# Fitting an antibody to a glutaredoxin family protein

The starting design is an antibody Fv, with a heavy chain (HC) and a light chain (LC), sitting across a helix and neighboring loops of a glutaredoxin family protein. Every structure and binding outcome here is computed, not measured.

Target: MPTKEHKITIYSTQNCPYCVMLKDYLKEKGFKYTDIDVSKDHKKAEEMIEKSGQMGVPVADIDGQIVIGFDKVKVKKILGIN

Starting design: VH: QVQLQESGPGLVKPSETLSLTCTVSGGSISKIVYAWGWIRQPPGKGLEWIGSIDARRRTHYNPSLKSRVTISVDTSKNQFSLKMNSMTAADTAVYYCARIFLIPTSILNSYDLGPIDYWGQGTLVTVSS VL: QSALTQPPSVSGAPGQRVAISCTGSSANIGGGKHVHWYQQLPRTAPKLLIYGNDVRHSGVPDRFSGSQSGTSASLVITGLQPEDEADYFCQSFESSSHTIVFGTGTKVTVL

Predicted complex (target, then binder):
Amino acid sequence: MPTKEHKITIYSTQNCPYCVMLKDYLKEKGFKYTDIDVSKDHKKAEEMIEKSGQMGVPVADIDGQIVIGFDKVKVKKILGIN
Amino acid sequence: QVQLQESGPGLVKPSETLSLTCTVSGGSISKIVYAWGWIRQPPGKGLEWIGSIDARRRTHYNPSLKSRVTISVDTSKNQFSLKMNSMTAADTAVYYCARIFLIPTSILNSYDLGPIDYWGQGTLVTVSS
Amino acid sequence: QSALTQPPSVSGAPGQRVAISCTGSSANIGGGKHVHWYQQLPRTAPKLLIYGNDVRHSGVPDRFSGSQSGTSASLVITGLQPEDEADYFCQSFESSSHTIVFGTGTKVTVL
């Protein structure tokens, strides 16, 4: 599958299995992303909460589209993955 | 820019209720990334967490104090308050209000209580007959 | 309320290095919960110094550093200065009771 240029930001914490699963899935499919540990960056934690309306991780911002949790179906749709 | 200021009586009689208010300026009490709490420090001693309230009005209290503590919020005044019943001499302390950063977790709408990034200047409460 | 254990006092001459330990348990630090550090100058409110084990709060000099390993954490002050004479407290979180726990406090004396 083509690795199109996307702007992907992952808001995550340590000890978060779904965060690991999301990042592993993106790596497997050849997508690059910025990973932000929101437990250590309070400004980015506020940013995540403003974008997603909730406190939980992971949150992905894919080209401005917000995906809460490891929602594989939604990630596939946004990134054009079969 | 965020400032917290405690207000309330400095003297309380034994068995009566302490009532303190914290006024928040330079920021909104309604931001969901923060909780608002109370800490006390007896003269010459360490810090003791009393409890907190978040933007959705969930409260968590120190188990040793829980039976006599109530923390509440008034969003229209950008204030939060502490009530502590049945005061004794052992409750004499400096009382601080505080802003607590909430650390996101892997569970939706859940958090760990994190660092206190703003403290009030503290108010001494003496319990004396 | 349970407490994290700190030495009651440490001392050093100006320019020296001091370290303050903070020991918890599997219920807090050992369970992956962060450690935060506060400086309390005489007759003042505490101020946040280090959070998230090792992140300096805004305006804190780089001679202050934090670390965590196992059930313990450490605050290190290098290049000790007279204004560093203060009480220092650590803090962590216990998820089972959903409580903030503070350390017992350490007085730093500059000789």

Numbering runs sequentially along each chain, without an antibody scheme. CDR-H1, the first HC binding loop, meets target E46 and I49 on the helix. CDR-H3 stretches from target H42 and A45 to the loops carrying C16, M55 and V57, while the LC gathers around target K40.

Each mutant is built on and compared with the reference, the best design so far.

## CDR-L1 and CDR-H1

The first swap, LC K33Q, replaces a lysine that has no stable target contact. Predicted affinity is about unchanged. The glutamine finds no partner either, although LC Y51 gains a hydrogen bond to the backbone of target K40. The starting design remains the reference.

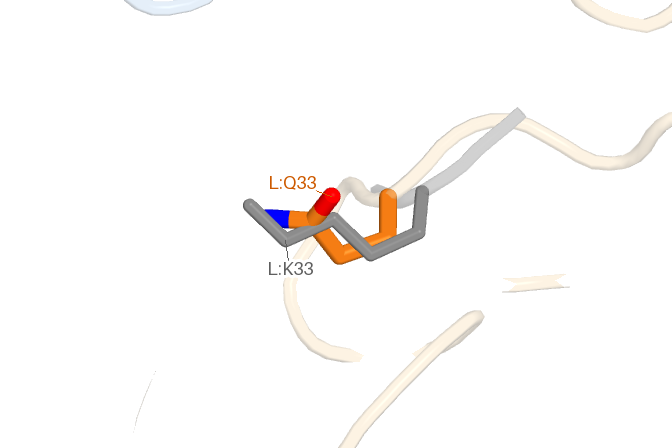
LC K33Q, with the old side chain gray and the new one orange; target residues, otherwise blue, are too distant to be drawn. Only one of the repeated predictions is pictured each time, with dashes for its possible hydrogen bonds; some don't hold up in repeat predictions, and the text doesn't count them.

HC Y34N shortens a residue that hydrogen-bonds to target E46. The mutant performs much like the reference in silico and is not kept. The bond disappears, as does the contact between HC P115 and target H42, suggesting that neither is essential here.

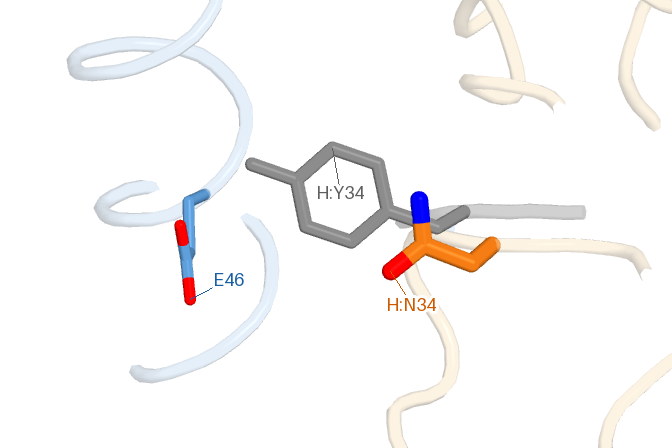
HC Y34N beside target E46.

## CDR-H3, from the helix to the loops

HC F101 rests against target H42 and A45, and F101Y adds a hydroxyl to its ring. The swap is predicted to diminish binding. No reliable bound arrangement emerges, so contacts cannot explain why, though a polar group may be costly to bury here.

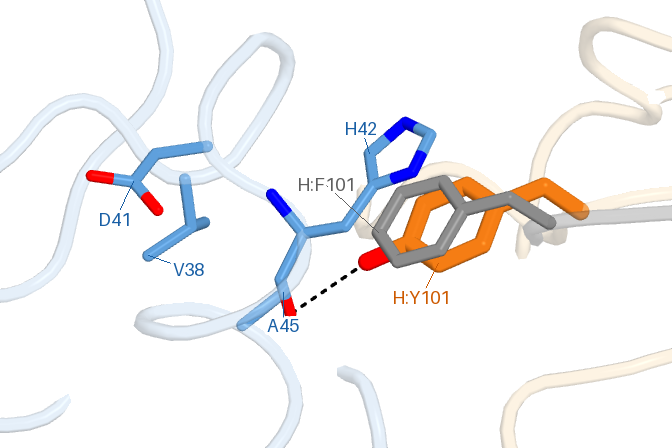
HC F101Y with target V38, D41, H42 and A45.

HC F101M trades the same ring for a flexible, nonpolar chain. Predicted affinity decreases. The antibody's placement is again uncertain, but the result hints that hydrophobicity alone cannot replace phenylalanine's flat shape.

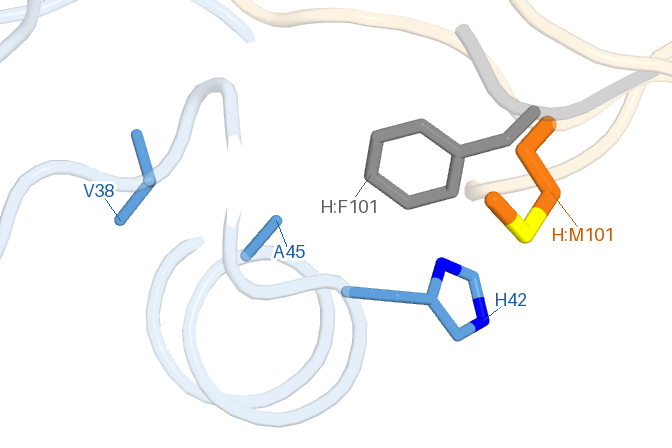
HC F101M with target V38, H42 and A45.

HC S110W puts a bulky ring where serine only grazes target M55. Predicted binding holds roughly steady, and the swap is dropped. Tryptophan also just brushes that methionine, so its extra surface apparently goes unused.

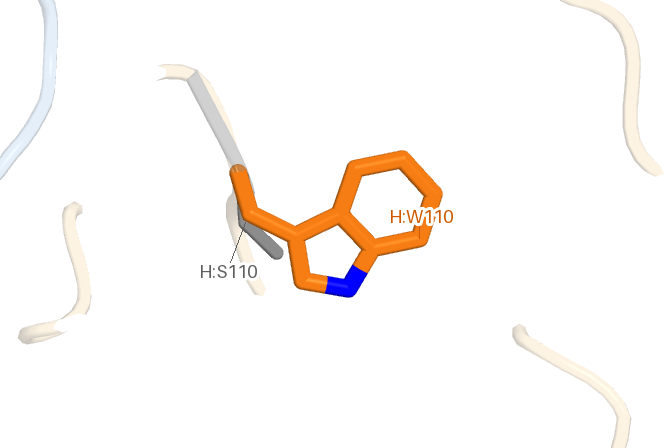
HC S110W, with no target residue near enough to draw.

HC S106 lies against target C16, and S106R makes it long and positively charged. This mutant underperforms in silico. Arginine keeps the contact, while HC P104 gains target A45 and HC L108 gains target G56. These contacts do not explain the decline.

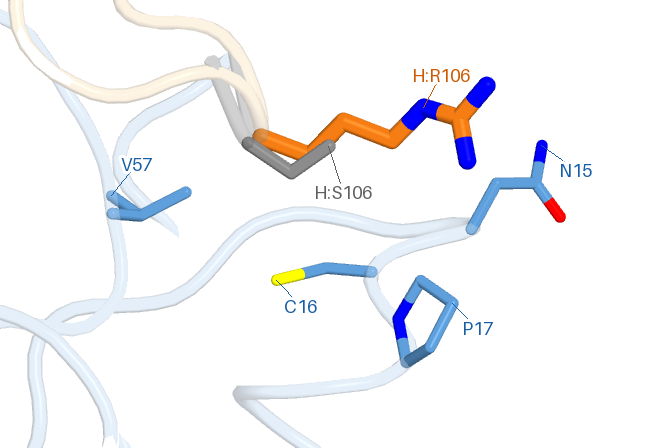
HC S106R with target N15, C16, P17 and V57.

HC P104Y replaces a proline nestled among target V38, M48 and M55. Predicted affinity decreases sharply. The complex cannot be modelled with confidence; tyrosine may be too large, or the loop may need proline's rigidity.

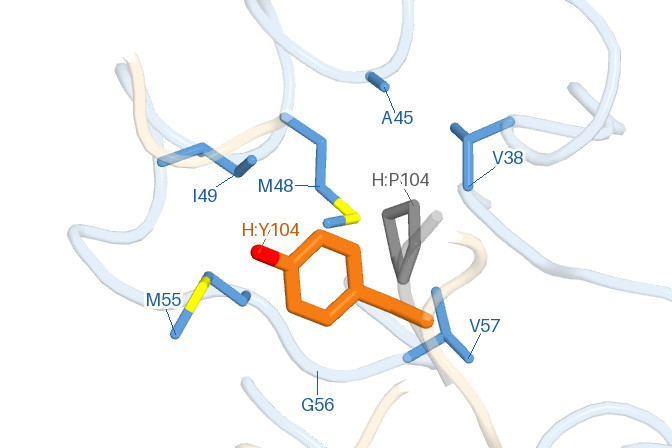
HC P104Y among target V38, M48, M55, V57 and their neighbors.

HC F101S exchanges the ring against target H42 and A45 for a small polar group. The mutant is expected to be a weaker binder. Serine scarcely reaches target H42, which also loses HC P115 and LC Y51. Gains elsewhere, including a hydrogen bond from HC R56 to the backbone of target G53, apparently cannot compensate. Together, the swaps at HC 101 suggest a preference for a nonpolar ring.

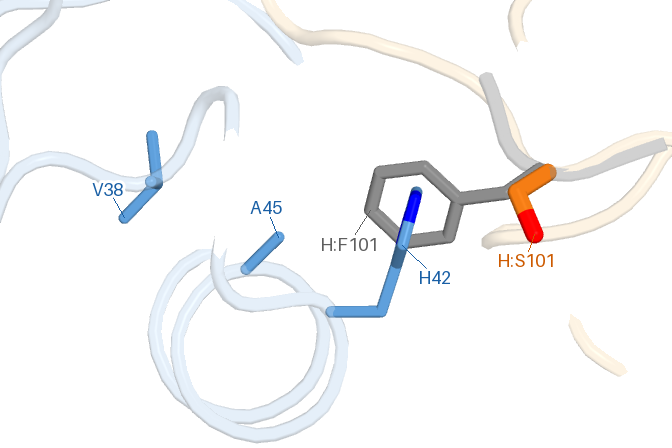
HC F101S with target V38, H42 and A45.

HC T105 makes a backbone-to-backbone hydrogen bond with target V57. T105I keeps a branched side chain but makes it nonpolar. The swap is predicted to boost binding greatly, and this mutant becomes the reference.

Isoleucine itself only skims target T13, N15, C16, P17 and V57. Elsewhere, HC P104 gains a backbone hydrogen bond to target T13, and HC I32 reaches target Q54 and M55. Some packing against target S39, E46 and M48 is lost. The benefit may come from the interface settling differently more than from isoleucine's own contacts.

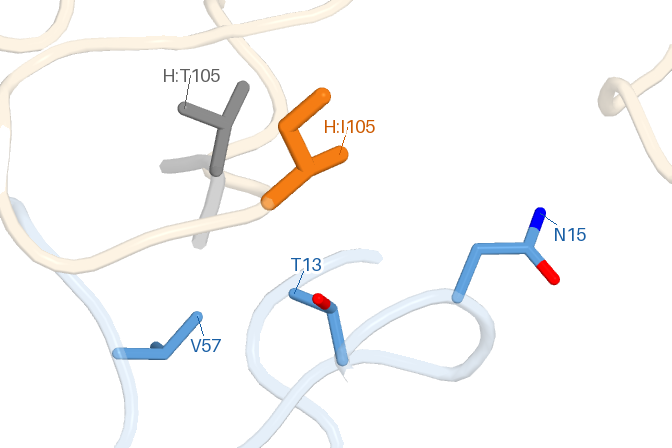
HC T105I with target T13, N15 and V57.

## The light chain beside target K40 and N15

LC Y51, a framework residue, leans on target K40 and H42. With LC Y51N, predicted affinity decreases. Asparagine makes only glancing contact with both, and the backbone hydrogen bonds from HC P104 to target T13 and LC G32 to target N15 disappear. The ring probably helps position the whole antibody.

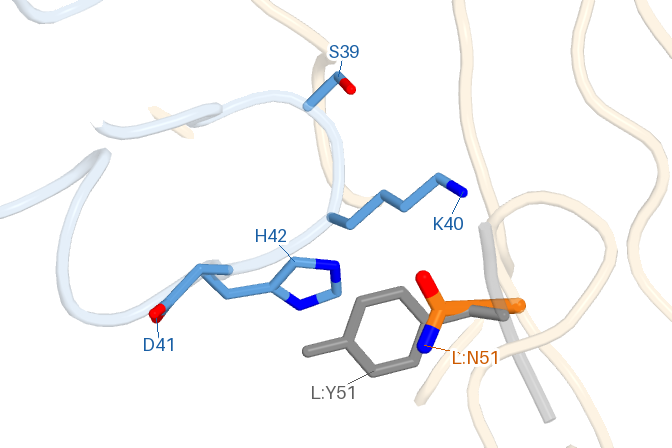
LC Y51N facing target S39, K40, D41 and H42.

LC K33Q returns, now alongside HC T105I, with the lysine still lacking a steady partner. The mutant outperforms the reference in silico and takes its place. Glutamine lightly touches target N15, while HC Y34 loses its bond to target E46. That hardly explains the gain, but a swap that is neutral in one background can evidently matter in another.

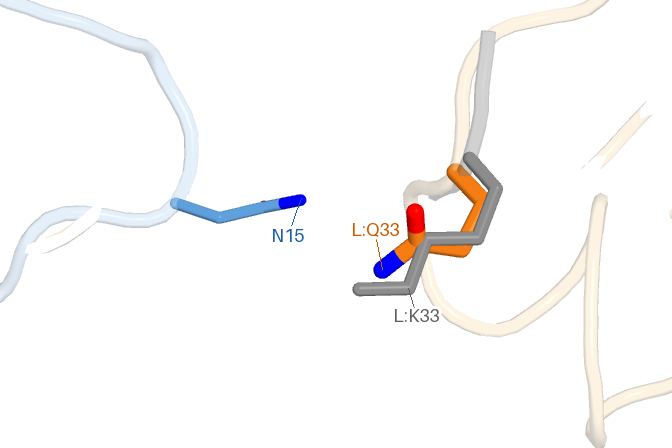
LC K33Q near target N15.

## The heavy chain around target N15 and M55

HC D112H replaces a negatively charged residue at the fringe of target N15. The swap is predicted to diminish binding substantially. Histidine holds no lasting contact, HC I103 and P104 stop packing against target T13, and HC I105 leaves target N15, although contacts form with target V38, H42 and E46. Aspartate may support the shape of CDR-H3 despite touching so little.

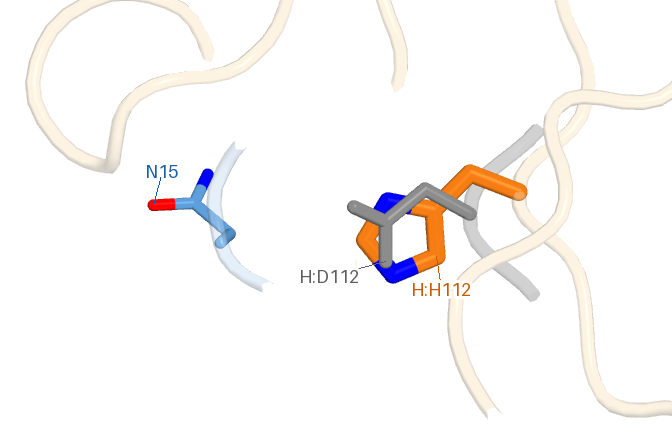
HC D112H near target N15.

HC V33 sits against target I49, and V33I lengthens it by one carbon. Predicted affinity increases, making this mutant the reference. Isoleucine keeps target I49 and also reaches M55, plausibly filling that hydrophobic patch better. HC Y34 regains its bond to target E46, and LC Y51 bonds to the backbone of target K40.

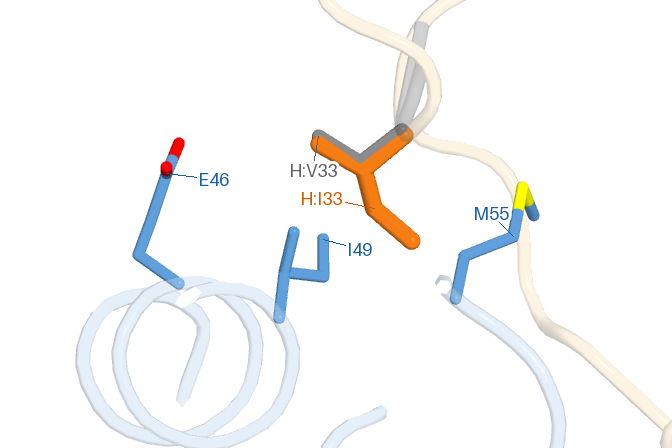
HC V33I with target E46, I49 and M55.

## The target loops at T13 and K40

HC P104 now contacts target T13, M55 and V57, with a backbone hydrogen bond to T13. The HC P104L mutant is expected to be a much weaker binder. Leucine keeps the bond and the contacts with M55 and V57, but its neighbors slip: HC I33 loses target M55, HC I103 loses target T13, and HC I105 loses target N15. As with tyrosine, added bulk or lost rigidity is a likely cause.

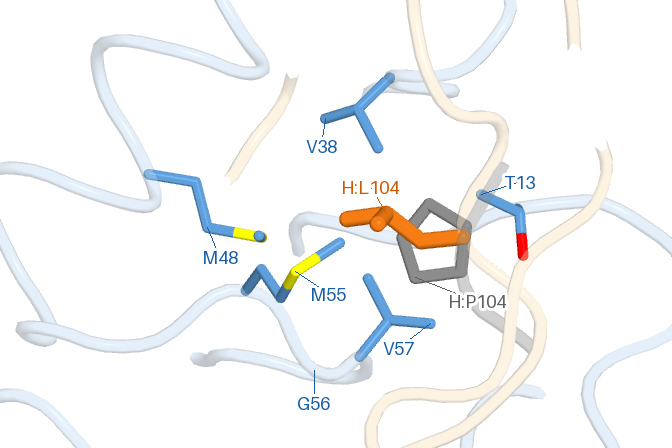
HC P104L among target T13, M55, V57 and their neighbors.

LC Y51A removes the ring that lies against target K40 and H42, along with the hydroxyl of a residue now bonded to the K40 backbone. The mutant underperforms by a wide margin in silico. Alanine has no stable contact, and CDR-H3 loses packing at target T13 and N15, despite HC gains at target V38 and A45. Like the asparagine result, this suggests that tyrosine steadies distant parts of the interface.

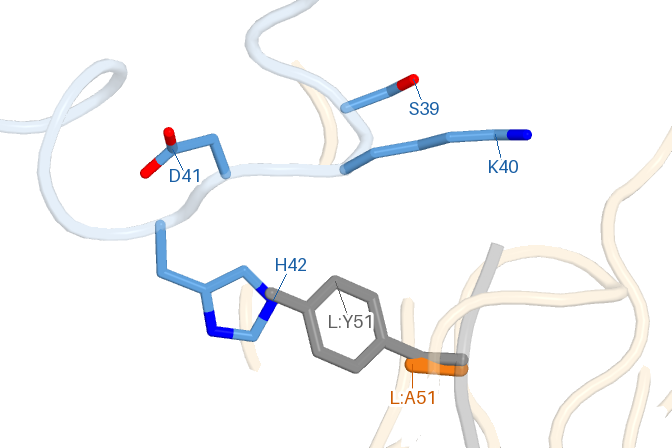
LC Y51A facing target S39, K40, D41 and H42.

## The whole interface

The best design carries HC V33I/T105I and LC K33Q. Its interface is modelled with confidence, and it is predicted to bind far more strongly than the start.

Final design: VH: QVQLQESGPGLVKPSETLSLTCTVSGGSISKIIYAWGWIRQPPGKGLEWIGSIDARRRTHYNPSLKSRVTISVDTSKNQFSLKMNSMTAADTAVYYCARIFLIPISILNSYDLGPIDYWGQGTLVTVSS VL: QSALTQPPSVSGAPGQRVAISCTGSSANIGGGQHVHWYQQLPRTAPKLLIYGNDVRHSGVPDRFSGSQSGTSASLVITGLQPEDEADYFCQSFESSSHTIVFGTGTKVTVL

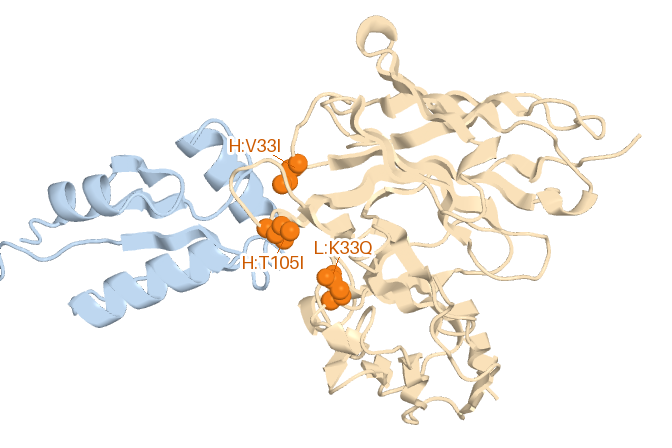
The final complex, with the target pale blue, the antibody pale orange and side chains that differ from the start as orange spheres.

The predictions favor closely fitted nonpolar side chains on the HC: isoleucine at 33 against target I49 and M55, phenylalanine at 101 against target H42 and A45, proline at 104 among target T13, M55 and V57, and isoleucine at 105 beside target N15. They also favor tyrosine at LC 51 against target K40 and H42, aspartate at HC 112 and, with HC I105 present, glutamine at LC 33.

Polar contacts complete the modelled interface, though no swap isolates their worth. The backbones of HC S106 and I107 pair with target V57, and salt bridges join HC K31 to target E46 and LC D54 to target K40.

The predictions argue against shrinking LC Y51, enlarging HC P104, replacing HC F101 even with tyrosine, and placing arginine at HC 106 or histidine at HC 112.